# Minibinder replacements against a Xanthomonadales zinc-finger protein

The target was a transcription factor zinc-finger domain-containing protein from Xanthomonadales.

Target sequence: MASLCPYCKDRELNPTRIEQSLPALGCEHCGGTLLSLVSYRHWRERQPAQDDATADAPIEVKDTPLALQCPKCDRFMSKFRLTADTRNHVDLCVHCDEVWLDNGEWHLIDRLALAGSLTRVFTQPWQLHVRHVEAERRAEERWADRLGDDYDRARELQTWLRDNPNARDVLTYLQQVLDDLPR

Starting binder: VASERLAEDFLQVLRNQAYLGDFDEAEIRRYVKSFERYGIEFSADFERRVDRIIRRALRRRRRRR

Computed backbone of the complex, before any changes:
Amino acid sequence: MASLCPYCKDRELNPTRIEQSLPALGCEHCGGTLLSLVSYRHWRERQPAQDDATADAPIEVKDTPLALQCPKCDRFMSKFRLTADTRNHVDLCVHCDEVWLDNGEWHLIDRLALAGSLTRVFTQPWQLHVRHVEAERRAEERWADRLGDDYDRARELQTWLRDNPNARDVLTYLQQVLDDLPR
Amino acid sequence: VASERLAEDFLQVLRNQAYLGDFDEAEIRRYVKSFERYGIEFSADFERRVDRIIRRALRRRRRRR
Repeated sequence: MASLCPYCKDRELNPTRIEQSLPALGCEHCGGTLLSLVSYRHWRERQPAQDDATADAPIEVKDTPLALQCPKCDRFMSKFRLTADTRNHVDLCVHCDEVWLDNGEWHLIDRLALAGSLTRVFTQPWQLHVRHVEAERRAEERWADRLGDDYDRARELQTWLRDNPNARDVLTYLQQVLDDLPR
Repeated sequence: VASERLAEDFLQVLRNQAYLGDFDEAEIRRYVKSFERYGIEFSADFERRVDRIIRRALRRRRRRR
């Protein structure tokens, strides 16, 4: 049975090889790739030890928030964030263990040093870590927005208080002063 | 009907995406809207279930503040 590209919907996926060695199915129209985790694990066992991630400039890969069906079973695939350093997601069919990669996403995975550990991305601890880092970043952005020009001064004060053995007494004193101010 | 099973499958996937807290509200709603590309009309019940999932995800983020 022919598998259809989940993005283009009317294009057949054809046999291809990622980096000339990893068997996959590809869409010649959009450049997306369907990769079986079975094939990936077999390929990974034959790979030499990986180099560390490069610190090169980020690749501009568009994030596409579309709901995509698995080409094998027609169920919707789940999106998994690659890292906290990029907003890109990859799609996994949890029923078929097929991974959909948009054009350019394997190259991104390789530059992030994830090519040898791709399956870790699909674990709950990985996704909770990414979510935690993102939540901390967004909370800090909200403080920056609320405080405006005062944000930098508040950050300096926070740094000073963090190492100050009297920090709680200082905060108590400042709260009393604030409570006494006219509204 | 196949459209009913597809809608239920989408709601399950949406629940996982919303709970991960990974998308902002605009991204979640764009993701939901992409379901229209499959030609399925949004019933009132489907709309209520989608809104419930989104509200729960947004409440969870606010509690983490």

All structures and binding effects described here were computed, and none was measured.

## The binder's first helix and adjoining loop

The first mutant carried p.Gly21Asn, in the loop after helix 1, and predicted affinity rose. Gly21 had grazed target Arg131 and Arg138, whereas Asn21 made no lasting contact, so the contacts did not explain the gain. Losing a flexible glycine may have steadied the loop. This mutant became the template, the running best on which later mutants were built and judged.

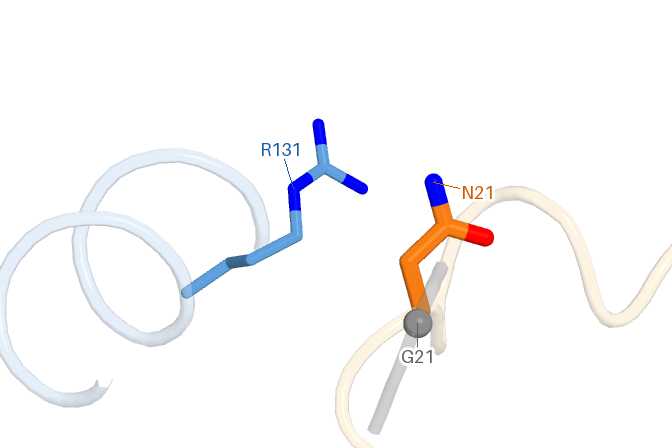
The replacement p.Gly21Asn beside target Arg131, with the old residue gray, the new one orange and the target blue. Dashes in these pictures mark polar contacts in a single prediction; the text goes by what most predictions agree on, which may be fewer bonds.

Pairing p.Gln17Asn with p.Leu20Thr, both in helix 1, made predicted binding weaker. Gln17 had lightly touched target Ser78 and Lys79, and Leu20 had brushed target Gln127. Asn17 now lay against Lys79 and hydrogen-bonded to its backbone, the Thr20 backbone bonded to target Arg131, and binder Phe23 also met Lys79. These added contacts did not account for the decline, and the pair was dropped.

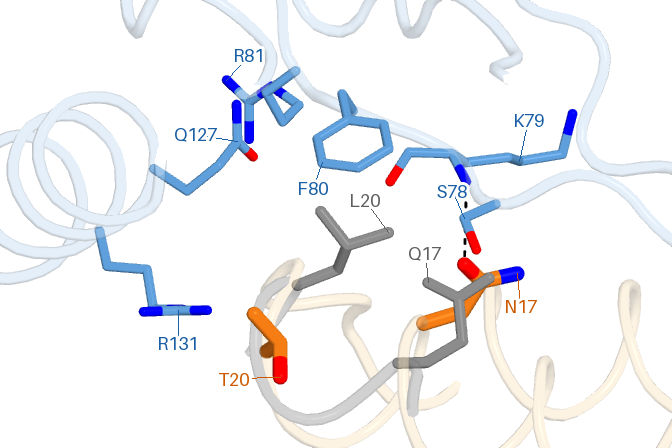
The replacements p.Gln17Asn and p.Leu20Thr with target Ser78, Lys79, Gln127 and Arg131.

On its own, p.Gln17Asn was computed to be unfavorable. The shorter amide rested on target Ser78. Binder Asp9 gained a salt bridge to target Arg75, but binder Arg5 also approached that positive charge, perhaps offsetting the benefit. Gln17 stayed.

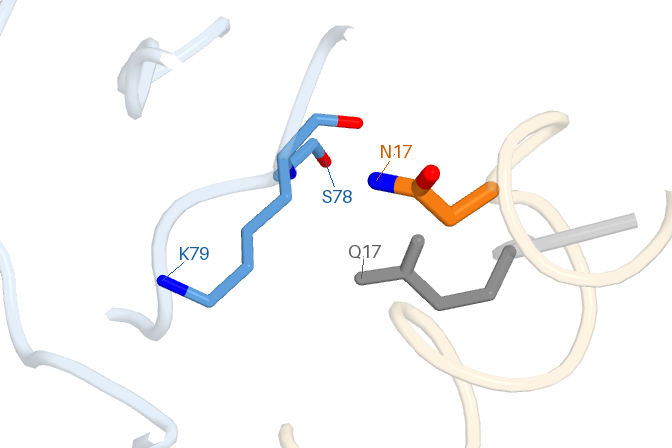
The replacement p.Gln17Asn near target Ser78 and Lys79.

A mutant combined p.Val1Met at the amino terminus with p.Leu6Lys and p.Asn16Leu in helix 1, and predicted affinity fell. Position 1 stayed clear of the target, while Leu16 gained only a glancing contact with target Ser78. Leu6 had packed against target Phe76, but Lys6 merely skimmed that ring and Gln69. Binder Arg37 also lost contacts with target Pro6 and Lys9. Lysine plausibly suited the aromatic surface less than leucine, though its effect was not isolated. None of the three was kept.

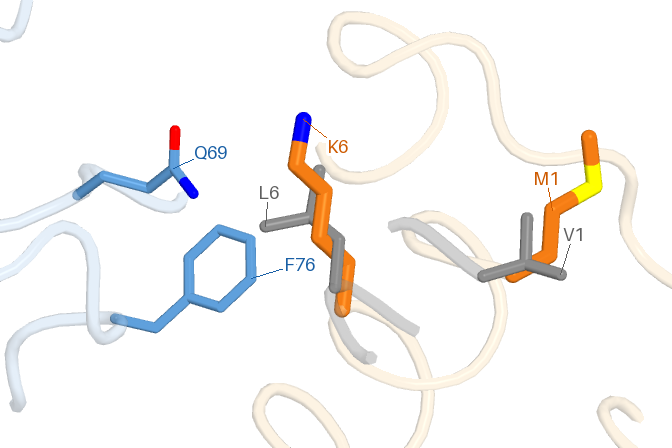
The replacements p.Leu6Lys and p.Val1Met, with target Gln69 and Phe76.

With p.Leu20Thr alone, the modelled interaction got weaker. Leucine had grazed target Gln127, and the smaller, polar threonine grazed Gln127 and Arg131. That difference explained little, but threonine's lower helix propensity may have mattered. The template kept Leu20.

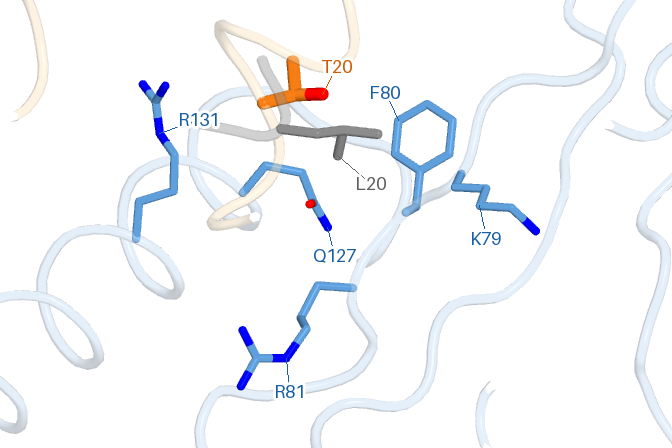
The replacement p.Leu20Thr among target Lys79, Phe80, Arg81, Gln127 and Arg131.

Tested singly, p.Asn16Leu made predicted binding far weaker. Asn16 had held no stable target contact, and the mutant could not be placed reliably on the target, which left the loss unexplained. It was set aside.

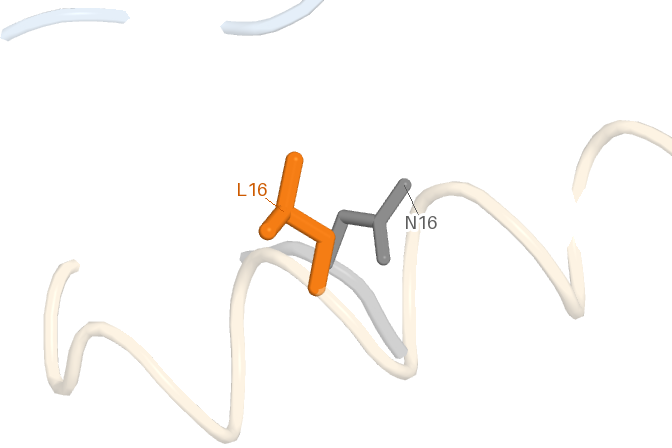
The p.Asn16Leu mutant overlaid on the template's pose, with no target residue near enough to draw.

The next mutant joined p.Leu6Met and p.Tyr19Trp in helix 1 to p.Glu27Tyr in helix 2, and predicted affinity fell sharply. In the template, Leu6 lay on target Phe76, Tyr19 brushed target Arg131, and Glu27 formed a salt bridge with target Arg87. No dependable binding mode emerged for the mutant, which was discarded. Neutral tyrosine could not preserve the salt bridge, but any of the three replacements might have contributed.

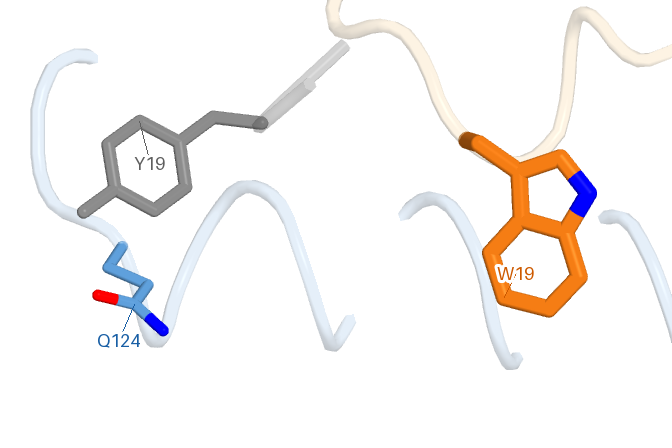
The replacement p.Tyr19Trp near target Gln124, overlaid on the template's pose.

Together, p.Phe23Ile in the first loop and p.Ser43Thr in the loop after helix 2 were predicted to be helpful. Phe23 had leaned on target His89, whereas Ile23 only grazed target Arg87. Position 43 had no steady contact before or after. Binder Tyr19 now settled against target Lys79 and His89, possibly using room freed by the smaller side chain at 23. Both replacements entered the template, their contributions unseparated.

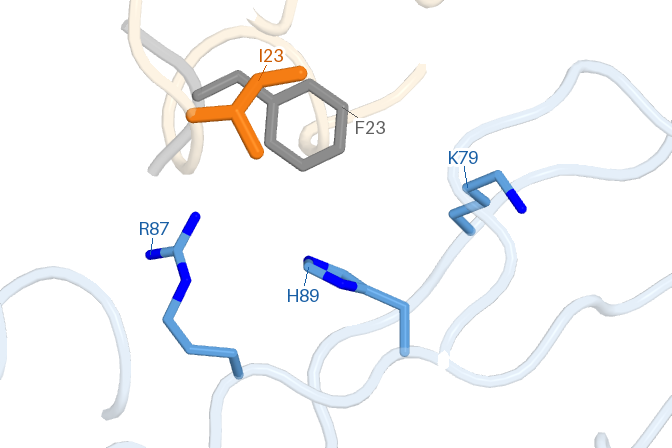
The replacement p.Phe23Ile with target Lys79, Arg87 and His89.

## The binder's second helix

Predicted binding was weaker with p.Arg37Phe. Arg37 had hydrogen-bonded to the backbone of target Pro6 and Tyr7, bonded through its own backbone to target Lys9, and lain along Lys9 and Leu66. Phe37 retained just a faint touch on Lys9. A phenyl ring cannot donate hydrogen bonds to backbone carbonyls, which probably explained the loss. Arg37 was retained.

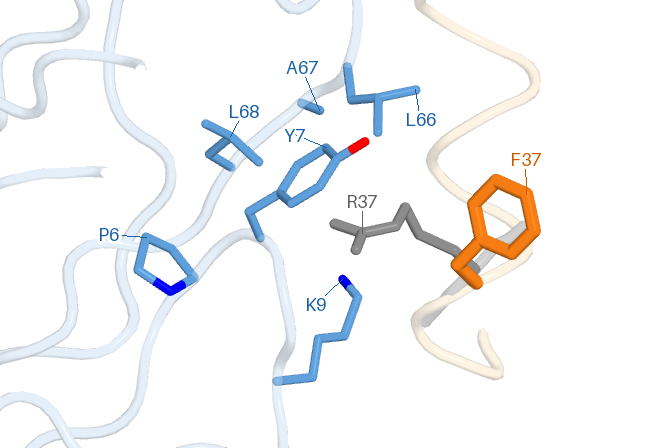
The replacement p.Arg37Phe beside target Pro6, Tyr7, Lys9 and Leu66.

The replacement p.Tyr31Phe, which removed only a hydroxyl, was computed to be strongly unfavorable. Both rings sat against target Leu66, Ala67 and Lys79, although binder Arg37 lost its hydrogen bond to the backbone of target Pro6. So small a change in contacts did not explain so large an effect. The template was unchanged.

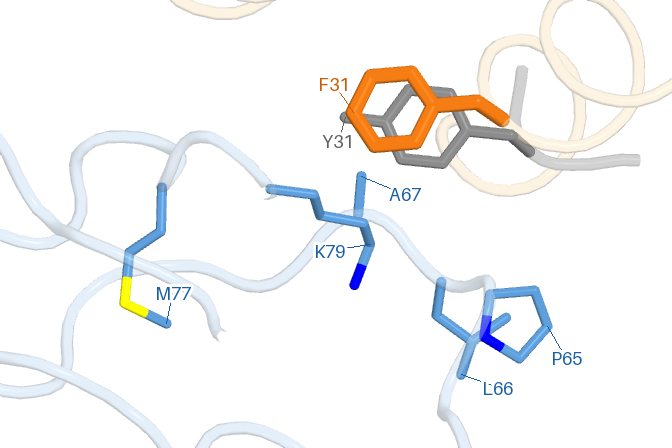
The replacement p.Tyr31Phe with target Leu66, Ala67, Met77 and Lys79.

When p.Phe10Leu in helix 1 accompanied p.Arg37Pro and p.Tyr38Arg, the modelled interaction got much weaker. Phe10 had covered target Ala67 and Phe76. Tyr38 had nestled against target Lys9, Ala67, Gln69 and Phe76 and hydrogen-bonded to the Ala67 backbone. The mutant had no trustworthy pose and was dropped. Losing two rings, removing the Arg37 hydrogen bonds and putting proline in a helix were all plausible causes.

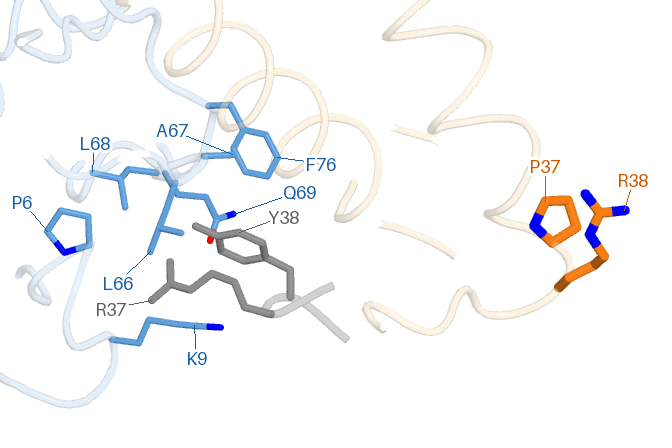
The replacements p.Tyr38Arg and p.Arg37Pro overlaid on the template's pose, near target Pro6, Lys9, Ala67 and Phe76.

Predicted affinity fell steeply with p.Tyr38Lys alone. The complex was too uncertain for new contacts to be read. A flexible, positive side chain presumably could not reproduce tyrosine's ring packing and hydrogen bond to target Ala67, and target Lys9 may have repelled it. Tyr38 remained.

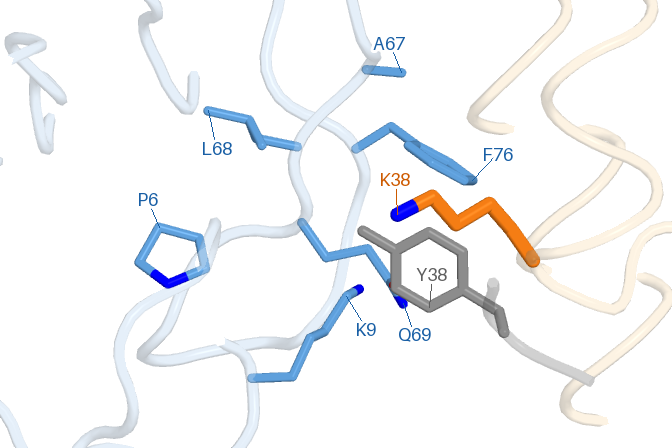
The replacement p.Tyr38Lys among target Lys9, Ala67, Gln69 and Phe76.

## Around the target strand from Ser78 to Arg81

The replacement p.Gln17Asn was tried on the template now carrying Ile23 and Thr43, and was predicted to be harmful. Here Gln17 rested on target Ser78 and hydrogen-bonded to the backbone of target Lys79, while Asn17 held no steady contact. Being one methylene shorter, it may have reached the strand less easily. Gln17 stayed again.

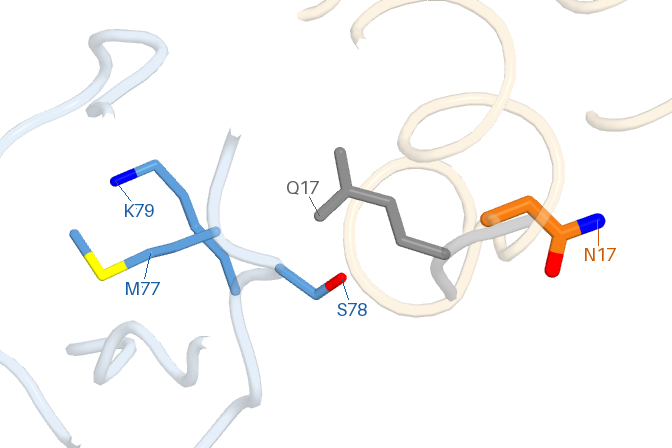
The replacement p.Gln17Asn beside target Met77, Ser78 and Lys79.

In the binder's first loop, p.Asp22Ala made predicted binding stronger. Asp22 had formed a salt bridge with target Arg81 and hydrogen bonds with target His89 and Arg138. Ala22 fitted against target Arg81, Gln127 and Val130, its backbone bonding to His89 and Gln127. The small methyl group apparently let the loop reseat, outweighing the lost charge pair.

Elsewhere, binder Asn21 gained a hydrogen bond to the backbone of target Lys79, and binder Val13 met target Ser78. Binder Tyr19 traded its packing on Lys79 and His89 for a backbone hydrogen bond to target Arg131, while binder Asp9 stopped packing against target Phe76. Ala22 was carried forward.

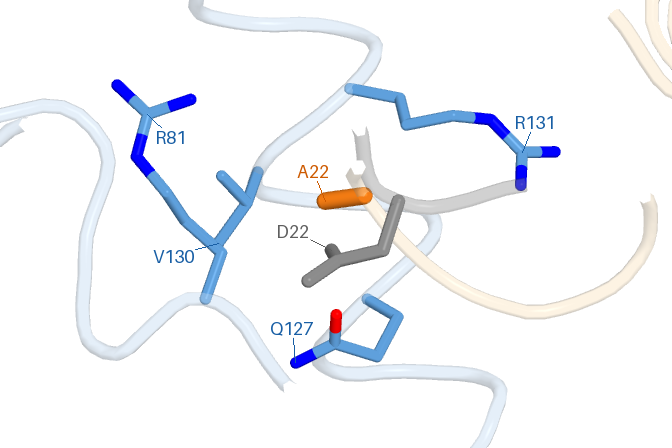
The replacement p.Asp22Ala with target Arg81, Gln127, Val130 and Arg131, the old binder overlaid on the new pose.

A mutant with p.Asn16Leu and p.Leu20Asn in helix 1 and p.Tyr31Trp in helix 2 was computed to be favorable. Position 16 still lacked a stable contact, and Asn20 skimmed target Gln124, Gln127 and Arg131 as leucine had. Trp31 stayed against target Ala67 and Lys79 but lost the hydrogen bond that Tyr31 made in this template to the backbone of target Met77. Binder Asp9, Ala22 and Asp24 gained packing on target Phe76, Arg131 and Arg138, respectively.

The larger ring may have adjusted the fit, but no single replacement could be credited. All three joined the template, including Leu16, which alone had been predicted to be very harmful in an earlier background.

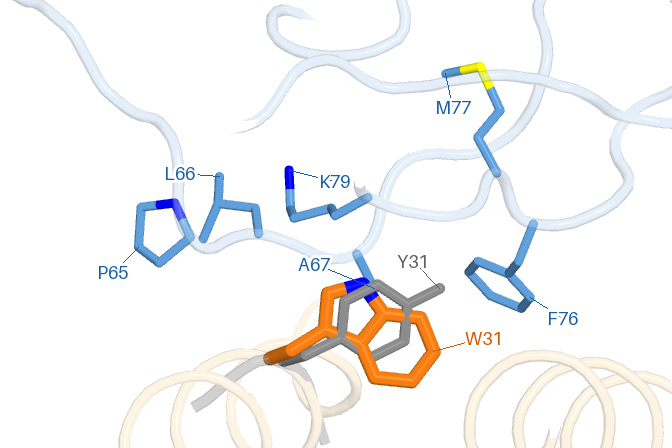
The replacement p.Tyr31Trp near target Ala67, Phe76, Met77 and Lys79.

With p.Gln17Val, the modelled interaction got far weaker. Gln17 had contacted target Ser78 and hydrogen-bonded to the backbone of target Lys79, whereas the mutant found no convincing placement. Short, branched valine cannot make that side-chain bond and is less suited to helices, and either could have contributed. It was not kept.

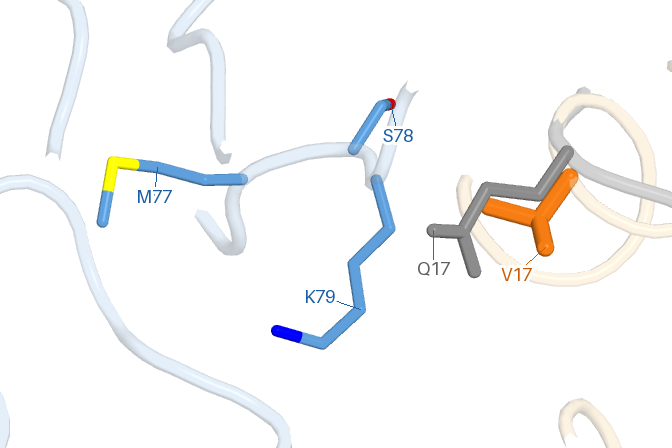
The p.Gln17Val mutant overlaid on the template's pose, beside target Met77, Ser78 and Lys79.

## The interface as a whole

The best design carried p.Asn16Leu, p.Leu20Asn, p.Gly21Asn, p.Asp22Ala, p.Phe23Ile, p.Tyr31Trp and p.Ser43Thr. Its predicted binding was far stronger than the starting binder's, and its interface was modelled with confidence.

Final binder: VASERLAEDFLQVLRLQAYNNAIDEAEIRRWVKSFERYGIEFTADFERRVDRIIRRALRRRRRRR

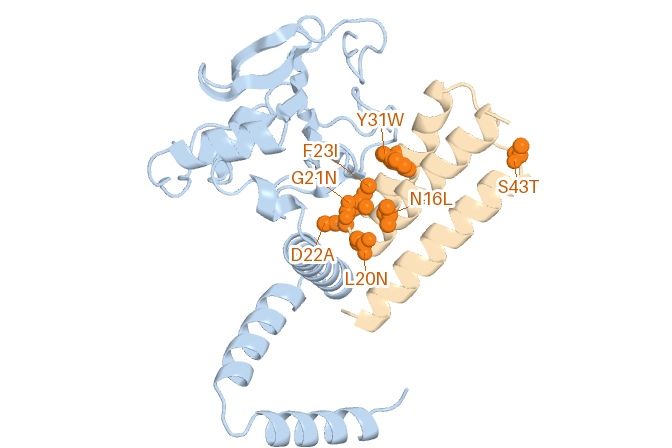
The final complex, with the target pale blue, the binder pale orange and side chains that differ from the start as orange spheres.

The predictions favored a hydrophobic binder face over target Phe76 and Ala67, built from Leu6, Phe10, Val13, Phe35 and Tyr38, with tyrosine or tryptophan rather than phenylalanine at 31. They also favored side chains able to hydrogen-bond to the target backbone, especially Gln17, Arg37 and Tyr38. In the binder loop, asparagine was preferred at 21 and a small, neutral alanine at 22. Binder Asp24 and Glu27 paired with target arginines, though neither was tested alone.

The changes to avoid, by these predictions, were shortening Gln17, removing the hydrogen-bond donors at 37, placing threonine at 20, and introducing positive charge at 38 or, less certainly, at 6.